# Antibody Fv variants against a DUF2283 domain-containing protein

The target was a DUF2283 domain-containing protein from Actinomycetota.

Target sequence: MSLRAGPYTFNHVTYDGPSDVLYAAIASPGAAAERRPTPEAHVLRFDSRGRFAGIILVSPREQLEREGGVFISLPDGSRARVQGFDRLLGDTNEY

Starting Fv, numbered sequentially along each chain: VH: QVQLQQSGAELVRPGTSVKISCKASGYTFTDYSMGWVKQRPGHGLEWIGDILALIGYINYNEKFKGKATLTADTSSSTAYMQLSSLTSEDSAVYFCATWLEGNLYWGQGTTLTVSS VL: DIQMTQSSSSFSVSLGDRTTITCKASEDIDDYVAWFQQKPGNAPRLLISGADILATGVPSRFSGSGSGKDYTLSITSLQTEDVATYYCQQSFSDTYTFGGGTKLEIK

The two are predicted to dock like this:
């Protein structure tokens, strides 16, 4: 399952339901050397070559319930809705 | 211009706790994560974890969960690492470090000695 | 955790020679490798990131190469200030790990 935000597709997605934290990477899991916060209190990840490598969504289920969507500011400053997270929750069927 | 100034050396008894500080200057503290590294003779370098102070996001090495607690004070641009239930295994030099814009900046190190 | 192995703990090398230091990962880490230099009493210094990207202010006699699981740090024209311990590190996973270090000494 993948997630999308703006022009980016994240092909490596891991969701930790108990902590409500989602890890999403463009090319490889965990490929990041630098972390930067977003206004939405999420994390941008950049690899050791300075390329945008992925995101960490902090409490995305809580945000979805509170705000009706999950949003993140991308490296170019544009704000995007994260697409595919609600489908991921449905497929994993958290108890 | 980027500077990380760590607190001084600590000599403590087993079973106590210690809190090491890392004061940052020369950059926007809340824009970048602060990492912590343990160096013990014979064991090389071990990454402990990092904290993104603006949002309170912490990424721990699982080996150090329960041993290390990372906090930050954004008003003073200071990161903290507390080590609990100290043993001789915790005797080491501890570094703070931050990666920003293609460079890695280190504190000077804090030597912790745990001695009965 | 991803293990990083530096099979040689020390080398003795003549001034002016070329030397290489190797690091092997327990799994493919897609070039997410950094190399550090450390002298006694000092913090580590970043030399190379992303397997082959020279850090700012590092002399061009240092270079990095490799892919997959196998990575090298090369030093050409070895100088006295290059006497140090060298570590590799992977950042492929969120649990960063270091090699055990390789100490360079002068013959």
């Amino acid at each position: 399952m993948s997630l999308r935000a703006g022009p980016y597709t994240f092909n490596h997605v891991t969701y930790d339901g108990p902590s409500d934290v989602l890890y999403a990477a463009i090319a490889s899991p965990g490929a990041a050397a630098e972390r930067r916060p977003t206004p939405e209190a999420h994390v941008l990840r950049f690899d050791s070559r300075g390329r945008f490598a992925g995101i960490i969504l902090v409490s995305p289920r809580e945000q979805l319930e509170r705000e009706g969507g999950v949003f993140i500011s991308l490296p170019d400053g544009s704000r995007a809705r994260v697409q595919g997270f609600d489908r991921l929750l449905g497929d994993t069927n958290e108890y | 211009q980027v500077q990380l100034q760590q607190s001084g050396a600590e000599l403590v008894r087993p079973g106590t706790s210690v809190k090491i500080s890392c004061k940052a200057s020369g950059y926007t503290f809340t824009d970048y994560s602060m990492g912590w590294v343990k160096q013990r003779p014979g064991h090389g370098l071990e990454w402990i974890g990092d904290i993104l102070a603006l949002i309170g996001y912490i990424n721990y090495n699982e080996k150090f969960k329960g041993k290390a607690t990372l906090t930050a004070d954004t008003s003073s641009s200071t990161a903290y690492m507390q080590l609990s239930s100290l043993t001789s295994e915790d005797s080491a030099v501890y570094f703070c470090a931050t990666w920003l814009e293609g460079n890695l900046y280190w504190g000077q190190g804090t030597t912790l000695t745990v001695s009965s | 955790d991803i293990q990083m192995t530096q099979s040689s703990s020390s080398f003795s090398v003549s001034l002016g020679d070329r030397t290489t230091i190797t690091c092997k990962a327990s799994e493919d880490i897609d070039d997410y490798v950094a190399w550090f230099q450390q002298k006694p009493g000092n913090a580590p210094r970043l030399l190379i990131s992303g397997a082959d990207i020279l850090a700012t202010g590092v002399p061009s006699r240092f270079s990095g190469s490799g892919s997959g699981k196998d990575y090298t740090l090369s030093i050409t024209s070895l100088q006295t200030e290059d006497v140090a311990t060298y570590y590799c590190q992977q950042s492929f996973s969120d649990t960063y790990t270091f090699g055990g270090g390789t100490k360079l000494e002068i013959k």

All structures and binding effects described here were predicted by computation, and none was measured.

## Heavy-chain L52I with light-chain Y32F and Y96G

The first variant combined heavy-chain L52I (CDR-H2) with light-chain Y32F (CDR-L1) and Y96G (CDR-L3), and its predicted binding was essentially unchanged. The starting design remained the template, the best design so far and the basis for the next variant.

Heavy-chain L52 had rested against target R35, R36, P37 and V43, whereas isoleucine reached only P37 and V43. Light-chain F32 stayed beside target D47 but lost the tyrosine's hydrogen bond to it and its contact with A31. Light-chain G96 gave up hydrogen bonds to target R35 and the A32 backbone. These contacts may have been dispensable, or offset by a new one between heavy-chain Y57 and target V58.

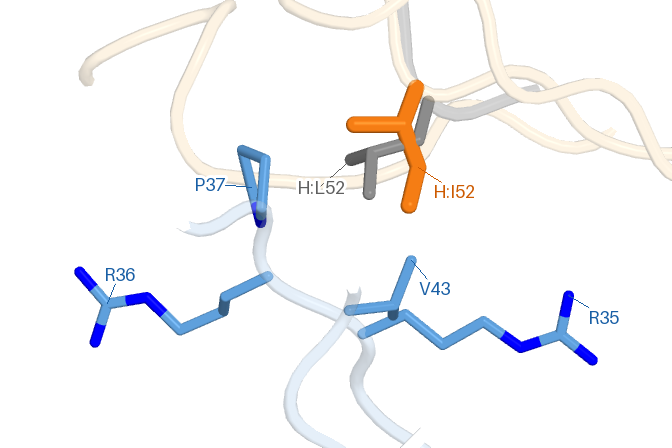
Heavy-chain L52I beside target R35, R36, P37 and V43, with the old side chain in gray, the new one in orange and target residues in blue. Here and below, any dashes link polar atoms that lie close in one sampled model; the description keeps to bonds found in a majority of the models.

## Heavy-chain D31Y and L52V with light-chain F92L

Heavy-chain D31Y (CDR-H1) and L52V, together with light-chain F92L (CDR-L3), gave a poorer predicted binder. Tyrosine could not replace the salt bridge from heavy-chain D31 to target R36, and heavy-chain V52 met only target P37. Light-chain L92 kept a backbone hydrogen bond to target A31, but target S28 lost both its contact with this position and its hydrogen bond to light-chain D30. The missing acid was a plausible cause, although no substitution was isolated.

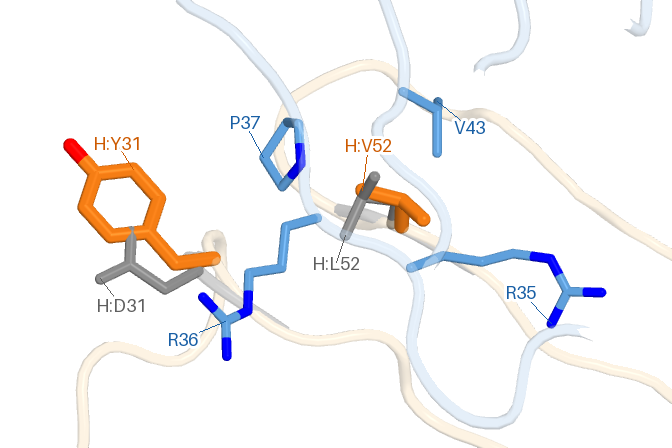
Heavy-chain L52V and D31Y near target R35, R36, P37 and V43.

## Heavy-chain L52F

On its own, heavy-chain L52F was computed to be strongly unfavorable. The variant could not be placed reliably on the target, so its contacts were unknown. A rigid aromatic ring was probably too bulky for the space that leucine had occupied among target R35, R36, P37 and V43.

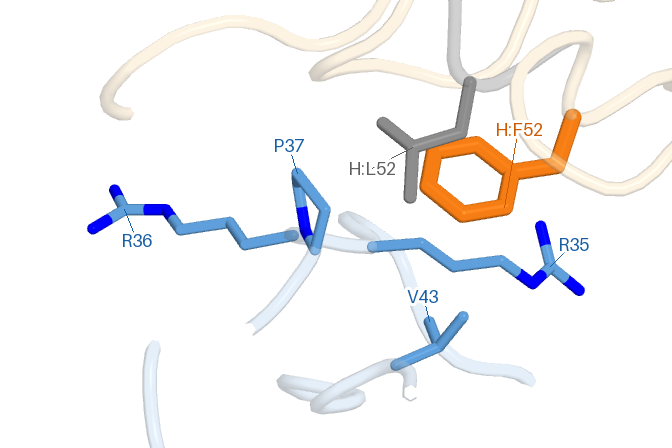
Heavy-chain L52F with target R35, R36, P37 and V43.

## Heavy-chain L52I and E101P

With heavy-chain L52I and E101P (CDR-H3), the Fv was less likely to bind, by the model. Heavy-chain E101 had only grazed target E34, and the variant's binding geometry was too uncertain to interpret. Because L52I had been tolerated in the first variant, suspicion fell on proline, which restricts the backbone and might have distorted the loop.

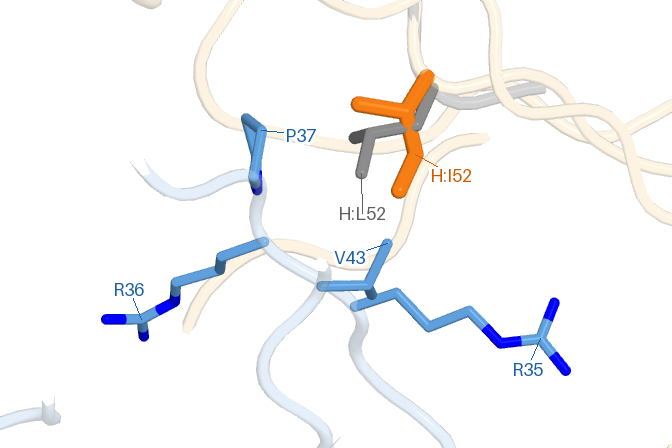
Heavy-chain L52I alongside target R35, R36, P37 and V43.

## Heavy-chain Y57L with light-chain D94N

Pairing heavy-chain Y57L (CDR-H2) with light-chain D94N (CDR-L3) produced a much poorer predicted binder, again without a dependable model of the complex. In the template, heavy-chain Y57 lay against target V43 and I56, and light-chain D94 formed salt bridges with target R35 and R45. Leucine offers less surface than a ring and asparagine carries no charge, so either loss could have been responsible.

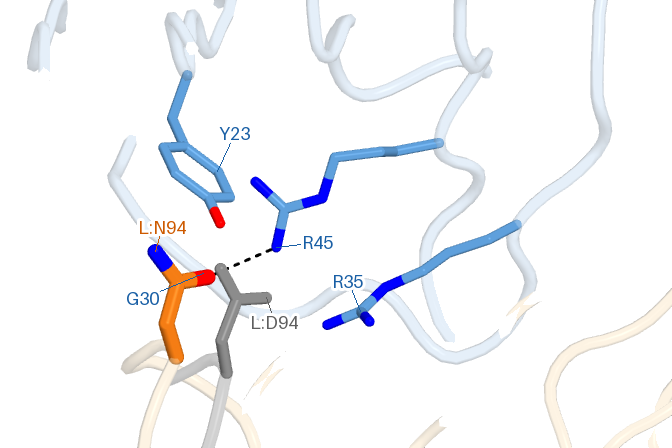
Light-chain D94N with target Y23, G30, R35 and R45.

## Light-chain Y32D

The single substitution light-chain Y32D was computed to be favorable, and this variant became the template. Tyrosine had contacted target A31 and hydrogen-bonded to D47; aspartate instead hydrogen-bonded to target S48. Light-chain S91 also settled against target A33, while hydrogen bonds from light-chain D30 to target S28 and from light-chain G50 to target S48 disappeared. A short hydrogen-bond acceptor apparently suited this polar target loop better than a large ring, despite the nearby negative charge of target D47.

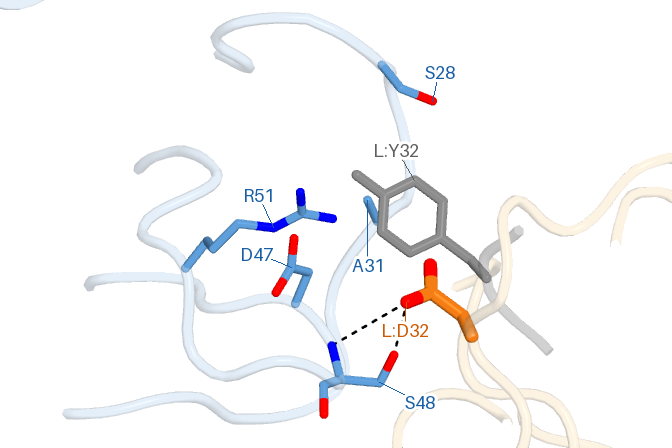
Light-chain Y32D among target S28, A31, D47, S48 and R51.

## Light-chain F92Y

Light-chain F92Y left the prediction about where it was and was not retained. Tyrosine preserved the backbone hydrogen bond to target A31 and added contact with target G30. The loop thus seemed to accommodate the extra hydroxyl without rewarding it.

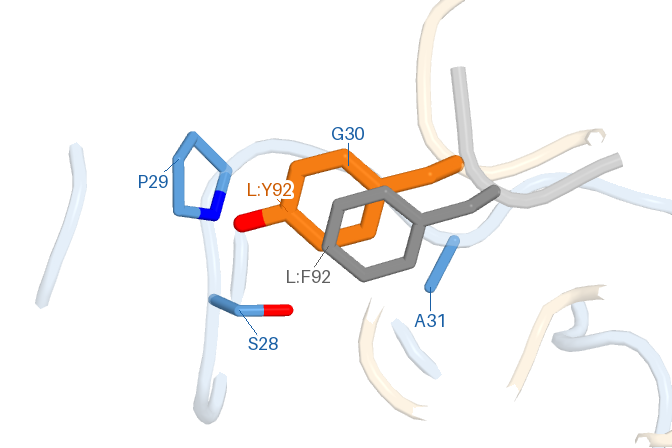
Light-chain F92Y beside target S28, P29, G30 and A31.

## Heavy-chain A53P with light-chain F92Y and Y96Q

The combination of heavy-chain A53P (CDR-H2) with light-chain F92Y and Y96Q was computed to be neutral, so the template stood. Neither residue at heavy-chain position 53 engaged the target consistently. Light-chain Y92 lay against target S28 and kept the backbone bond to A31. Light-chain Q96 retained the hydrogen bond to the target A32 backbone but not that to R35, again suggesting that the latter was expendable.

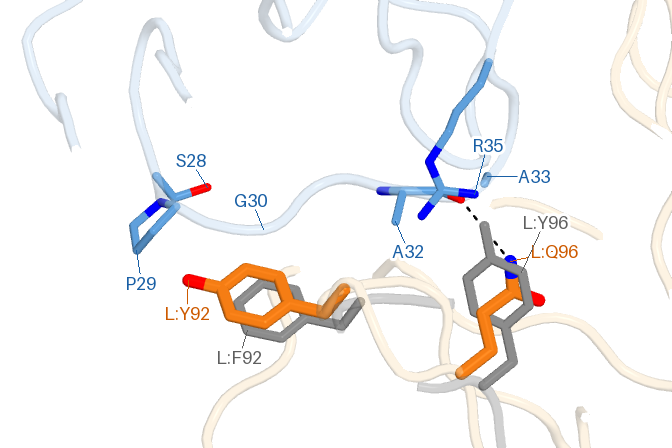
Light-chain F92Y and Y96Q with target S28, P29, G30, A32, A33 and R35.

## Light-chain S93F, D94S and Y96F

Light-chain S93F, D94S and Y96F, all in CDR-L3, were together expected to hurt binding. Light-chain F93 made a backbone hydrogen bond to target A31, where serine had only brushed G30, and heavy-chain W99 gained contact with target S48. However, light-chain S94 lost the salt bridges to target R35 and R45, and light-chain F96 traded its hydrogen bonds for nonpolar contact with target A31, A32 and A33. Added packing apparently failed to compensate for the polar losses. Like the D94N variant, this one lacked the acid at light-chain position 94.

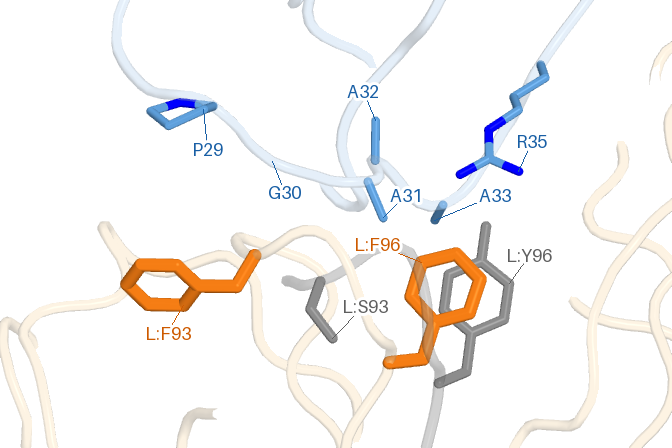
Light-chain Y96F and S93F near target P29, G30, A31, A32, A33 and R35.

## Heavy-chain S33G and I58A with light-chain I53E

Introducing heavy-chain S33G (CDR-H1) and I58A (CDR-H2) with light-chain I53E (CDR-L2) made the Fv less likely to bind, by the model. Light-chain E53 kept isoleucine's contact with target R49 and added a salt bridge to it. Heavy-chain position 33 remained marginal to target R35, and position 58 stayed out of regular contact. The contacts did not explain the decline, which may have arisen from looser support of the heavy-chain loops.

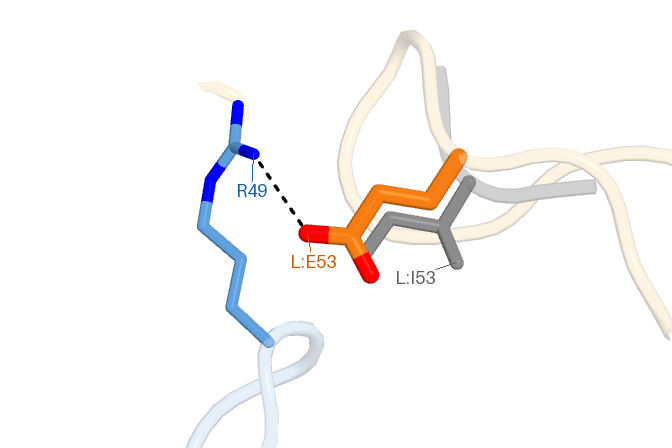
Light-chain I53E next to target R49.

## Heavy-chain L100Q with light-chain S91L

Heavy-chain L100Q (CDR-H3) and light-chain S91L (CDR-L3) yielded a better predicted binder, and both were carried forward. Light-chain L91 contacted target A33 as serine had, but with a larger hydrophobic surface suited to alanine. Heavy-chain Q100 just reached target E34, whereas leucine had made no lasting contact. New backbone-mediated hydrogen bonds joined heavy-chain E101 to target E34, and light-chain S49 and G50 to target S48. The pair may therefore have seated the neighboring loops more closely.

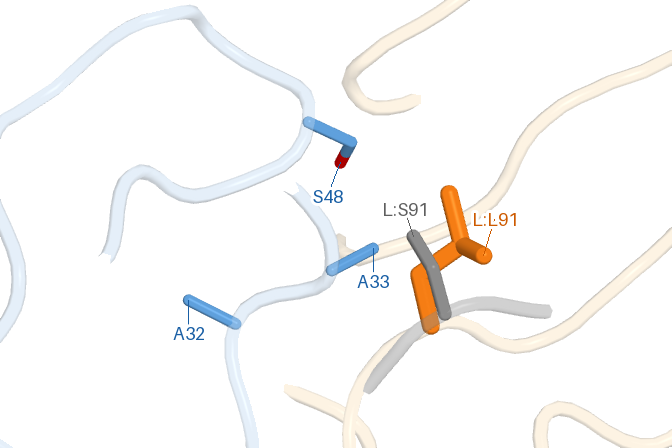
Light-chain S91L with target A32, A33 and S48.

## Light-chain V33L

Light-chain V33L (CDR-L1) made no appreciable difference to predicted binding and was set aside. Both side chains had only a glancing contact with target S48, so the additional carbon probably had little to act on.

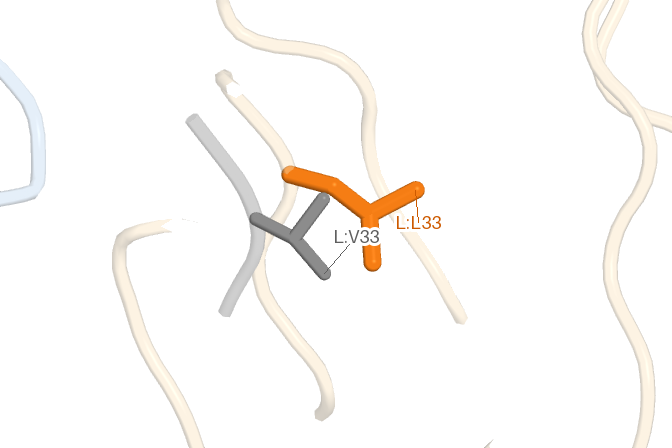
Light-chain V33L, with no target residue close enough to be drawn.

## Heavy-chain L52V and Y57F with light-chain F92Y

Together, heavy-chain L52V and Y57F and light-chain F92Y were expected to help binding, and all entered the template. Heavy-chain F57 lay against target V21, Y23, I56 and V58, a broader patch than the V43 and I56 reached by tyrosine. Heavy-chain V52 drew back to target P37 alone, and heavy-chain S33 gained a backbone hydrogen bond with target R35. Light-chain Y92 added target P29 to its contacts with S28, G30 and A31.

F92Y had been neutral alone, and L52V had appeared in an unfavorable combination. A better fit of phenylalanine to the hydrophobic target strands was therefore an attractive explanation, though Y57F was never tested separately.

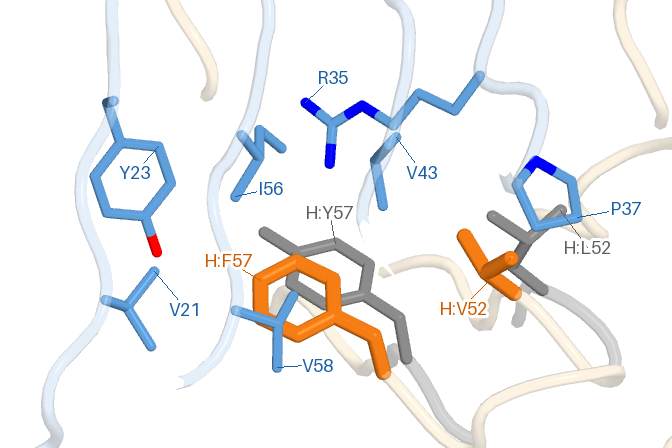
Heavy-chain Y57F and L52V with target V21, Y23, R35, P37, V43, I56 and V58.

## Heavy-chain D31E and L104A with light-chain T95P and Y96Q

The variant carrying heavy-chain D31E and L104A (CDR-H3) with light-chain T95P (CDR-L3) and Y96Q was more likely to bind, by the model, and replaced the template. Heavy-chain D31 had by now only a faint contact with target R35, R36 and P37. The longer glutamate restored the salt bridge to R36 and added a backbone hydrogen bond. Light-chain Q96 exchanged tyrosine's contacts with target A31, A33 and R35 for packing and a hydrogen bond at A32.

Heavy-chain position 104 and light-chain position 95 had no consistent target contact before or after. Elsewhere, salt bridges formed from heavy-chain E101 to target R36 and from light-chain D31 to target R49, and heavy-chain S33 bonded to the target R35 backbone. Better charge pairing plausibly contributed, but the credit belonged to the whole set.

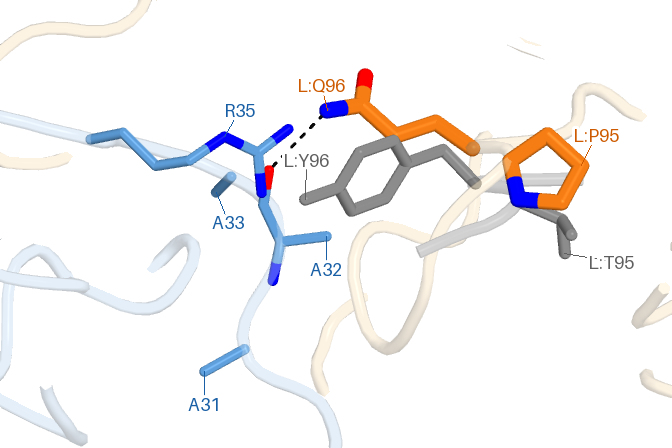
Light-chain Y96Q and T95P near target A31, A32, A33 and R35.

## Heavy-chain Y32V, D50G and N59R

Heavy-chain Y32V (CDR-H1) with D50G and N59R (both CDR-H2) was about as likely to bind as the template, by the model, and was not adopted. Heavy-chain V32 preserved contact with target E34 and R36, but G50 lost the salt bridge to target R35, and R59 only skimmed that arginine, against which asparagine had rested. Target R36 also lost its salt bridges to heavy-chain E31 and E101, and target V21 its contact with heavy-chain F57. A regained hydrogen bond from light-chain D30 to target S28 seemed small compensation, so the contacts left the neutral result unexplained.

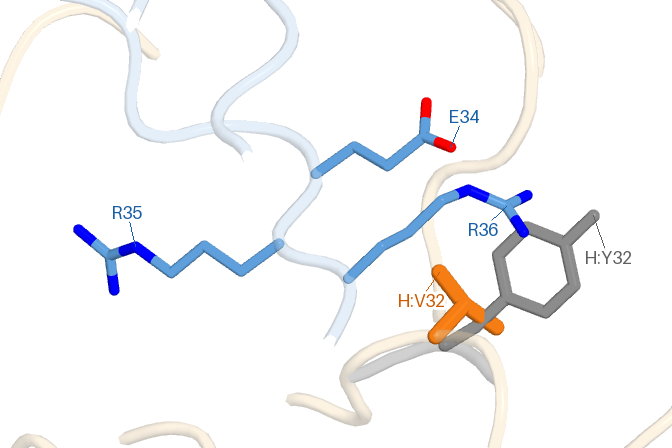
Heavy-chain Y32V beside target E34, R35 and R36.

## Heavy-chain E31Q, D50E and G102S with light-chain G50N

Heavy-chain E31Q, D50E and G102S (CDR-H3), combined with light-chain G50N (CDR-L2), were computed to be highly unfavorable. Heavy-chain Q31 lost both the salt bridge and the hydrogen bond to target R36. Heavy-chain E50 kept its salt bridge to target R35, but heavy-chain S33 and N59 lost side-chain contact with that arginine.

In place of the glycines, heavy-chain S102 hydrogen-bonded to the backbone of target S48, R49 and G50, and light-chain N50 bonded to S48 and pressed against R49. Heavy-chain E101 came close to the like-charged target E34. Since the preceding variant had tolerated losing the R36 salt bridges, crowding and charge repulsion may have mattered here as well.

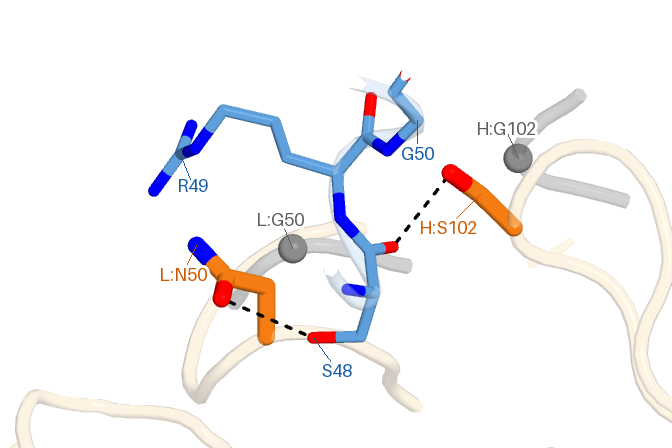
Heavy-chain G102S and light-chain G50N with target S48, R49 and G50.

## The final design

The best design overall carried heavy-chain D31E, L52V, Y57F, L100Q and L104A, and light-chain Y32D, S91L, F92Y, T95P and Y96Q. It was a far better predicted binder than the starting Fv, with a confidently modelled interface.

Final sequence: VH: QVQLQQSGAELVRPGTSVKISCKASGYTFTEYSMGWVKQRPGHGLEWIGDIVALIGFINYNEKFKGKATLTADTSSSTAYMQLSSLTSEDSAVYFCATWQEGNAYWGQGTTLTVSS VL: DIQMTQSSSSFSVSLGDRTTITCKASEDIDDDVAWFQQKPGNAPRLLISGADILATGVPSRFSGSGSGKDYTLSITSLQTEDVATYYCQQLYSDPQTFGGGTKLEIK

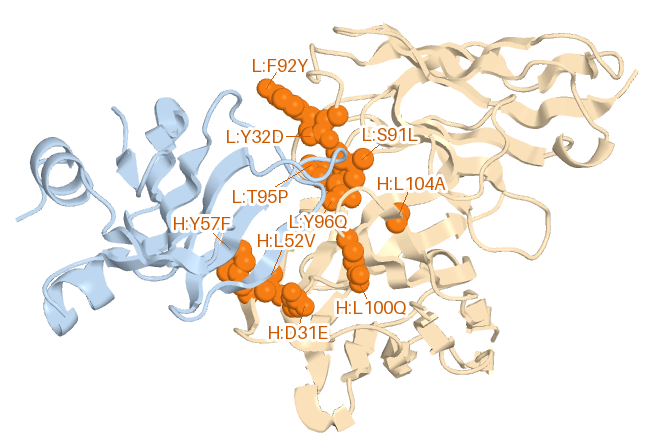
The final complex, with the target in pale blue, the Fv in pale orange and side chains that differ from the start as orange spheres.

## What the predictions favored at this site

The predictions favored acids facing the target's arginines: heavy-chain E31 and E101 at R36, heavy-chain D50 and light-chain D94 at R35, and light-chain D31 and D52 at R49. Every variant that removed the acid at heavy-chain position 31 or light-chain position 94 fared worse, although always alongside other substitutions. Heavy-chain D50 appeared more dispensable, and an extra salt bridge to R49 did not ensure improvement.

On the target strands, the preferred arrangement was an aromatic ring at heavy-chain position 57 over V21, V43, I56 and V58, with aliphatic heavy-chain residues 52, 54 and 55 around P37. Along the target loop from S28 to A33, it was light-chain L91, Y92 and Q96, which combined packing with hydrogen bonds to the target backbone, assisted by heavy-chain W99 at A33 and E34. At target S48, the short, polar light-chain D32 gave the only predicted gain traced to a single substitution.

The clearest feature to avoid was an aromatic ring at heavy-chain position 52. With less certainty, the predictions also argued against proline at heavy-chain position 101, leucine at heavy-chain position 57, and replacing the glycines at heavy-chain position 102 and light-chain position 50, even when doing so added hydrogen bonds.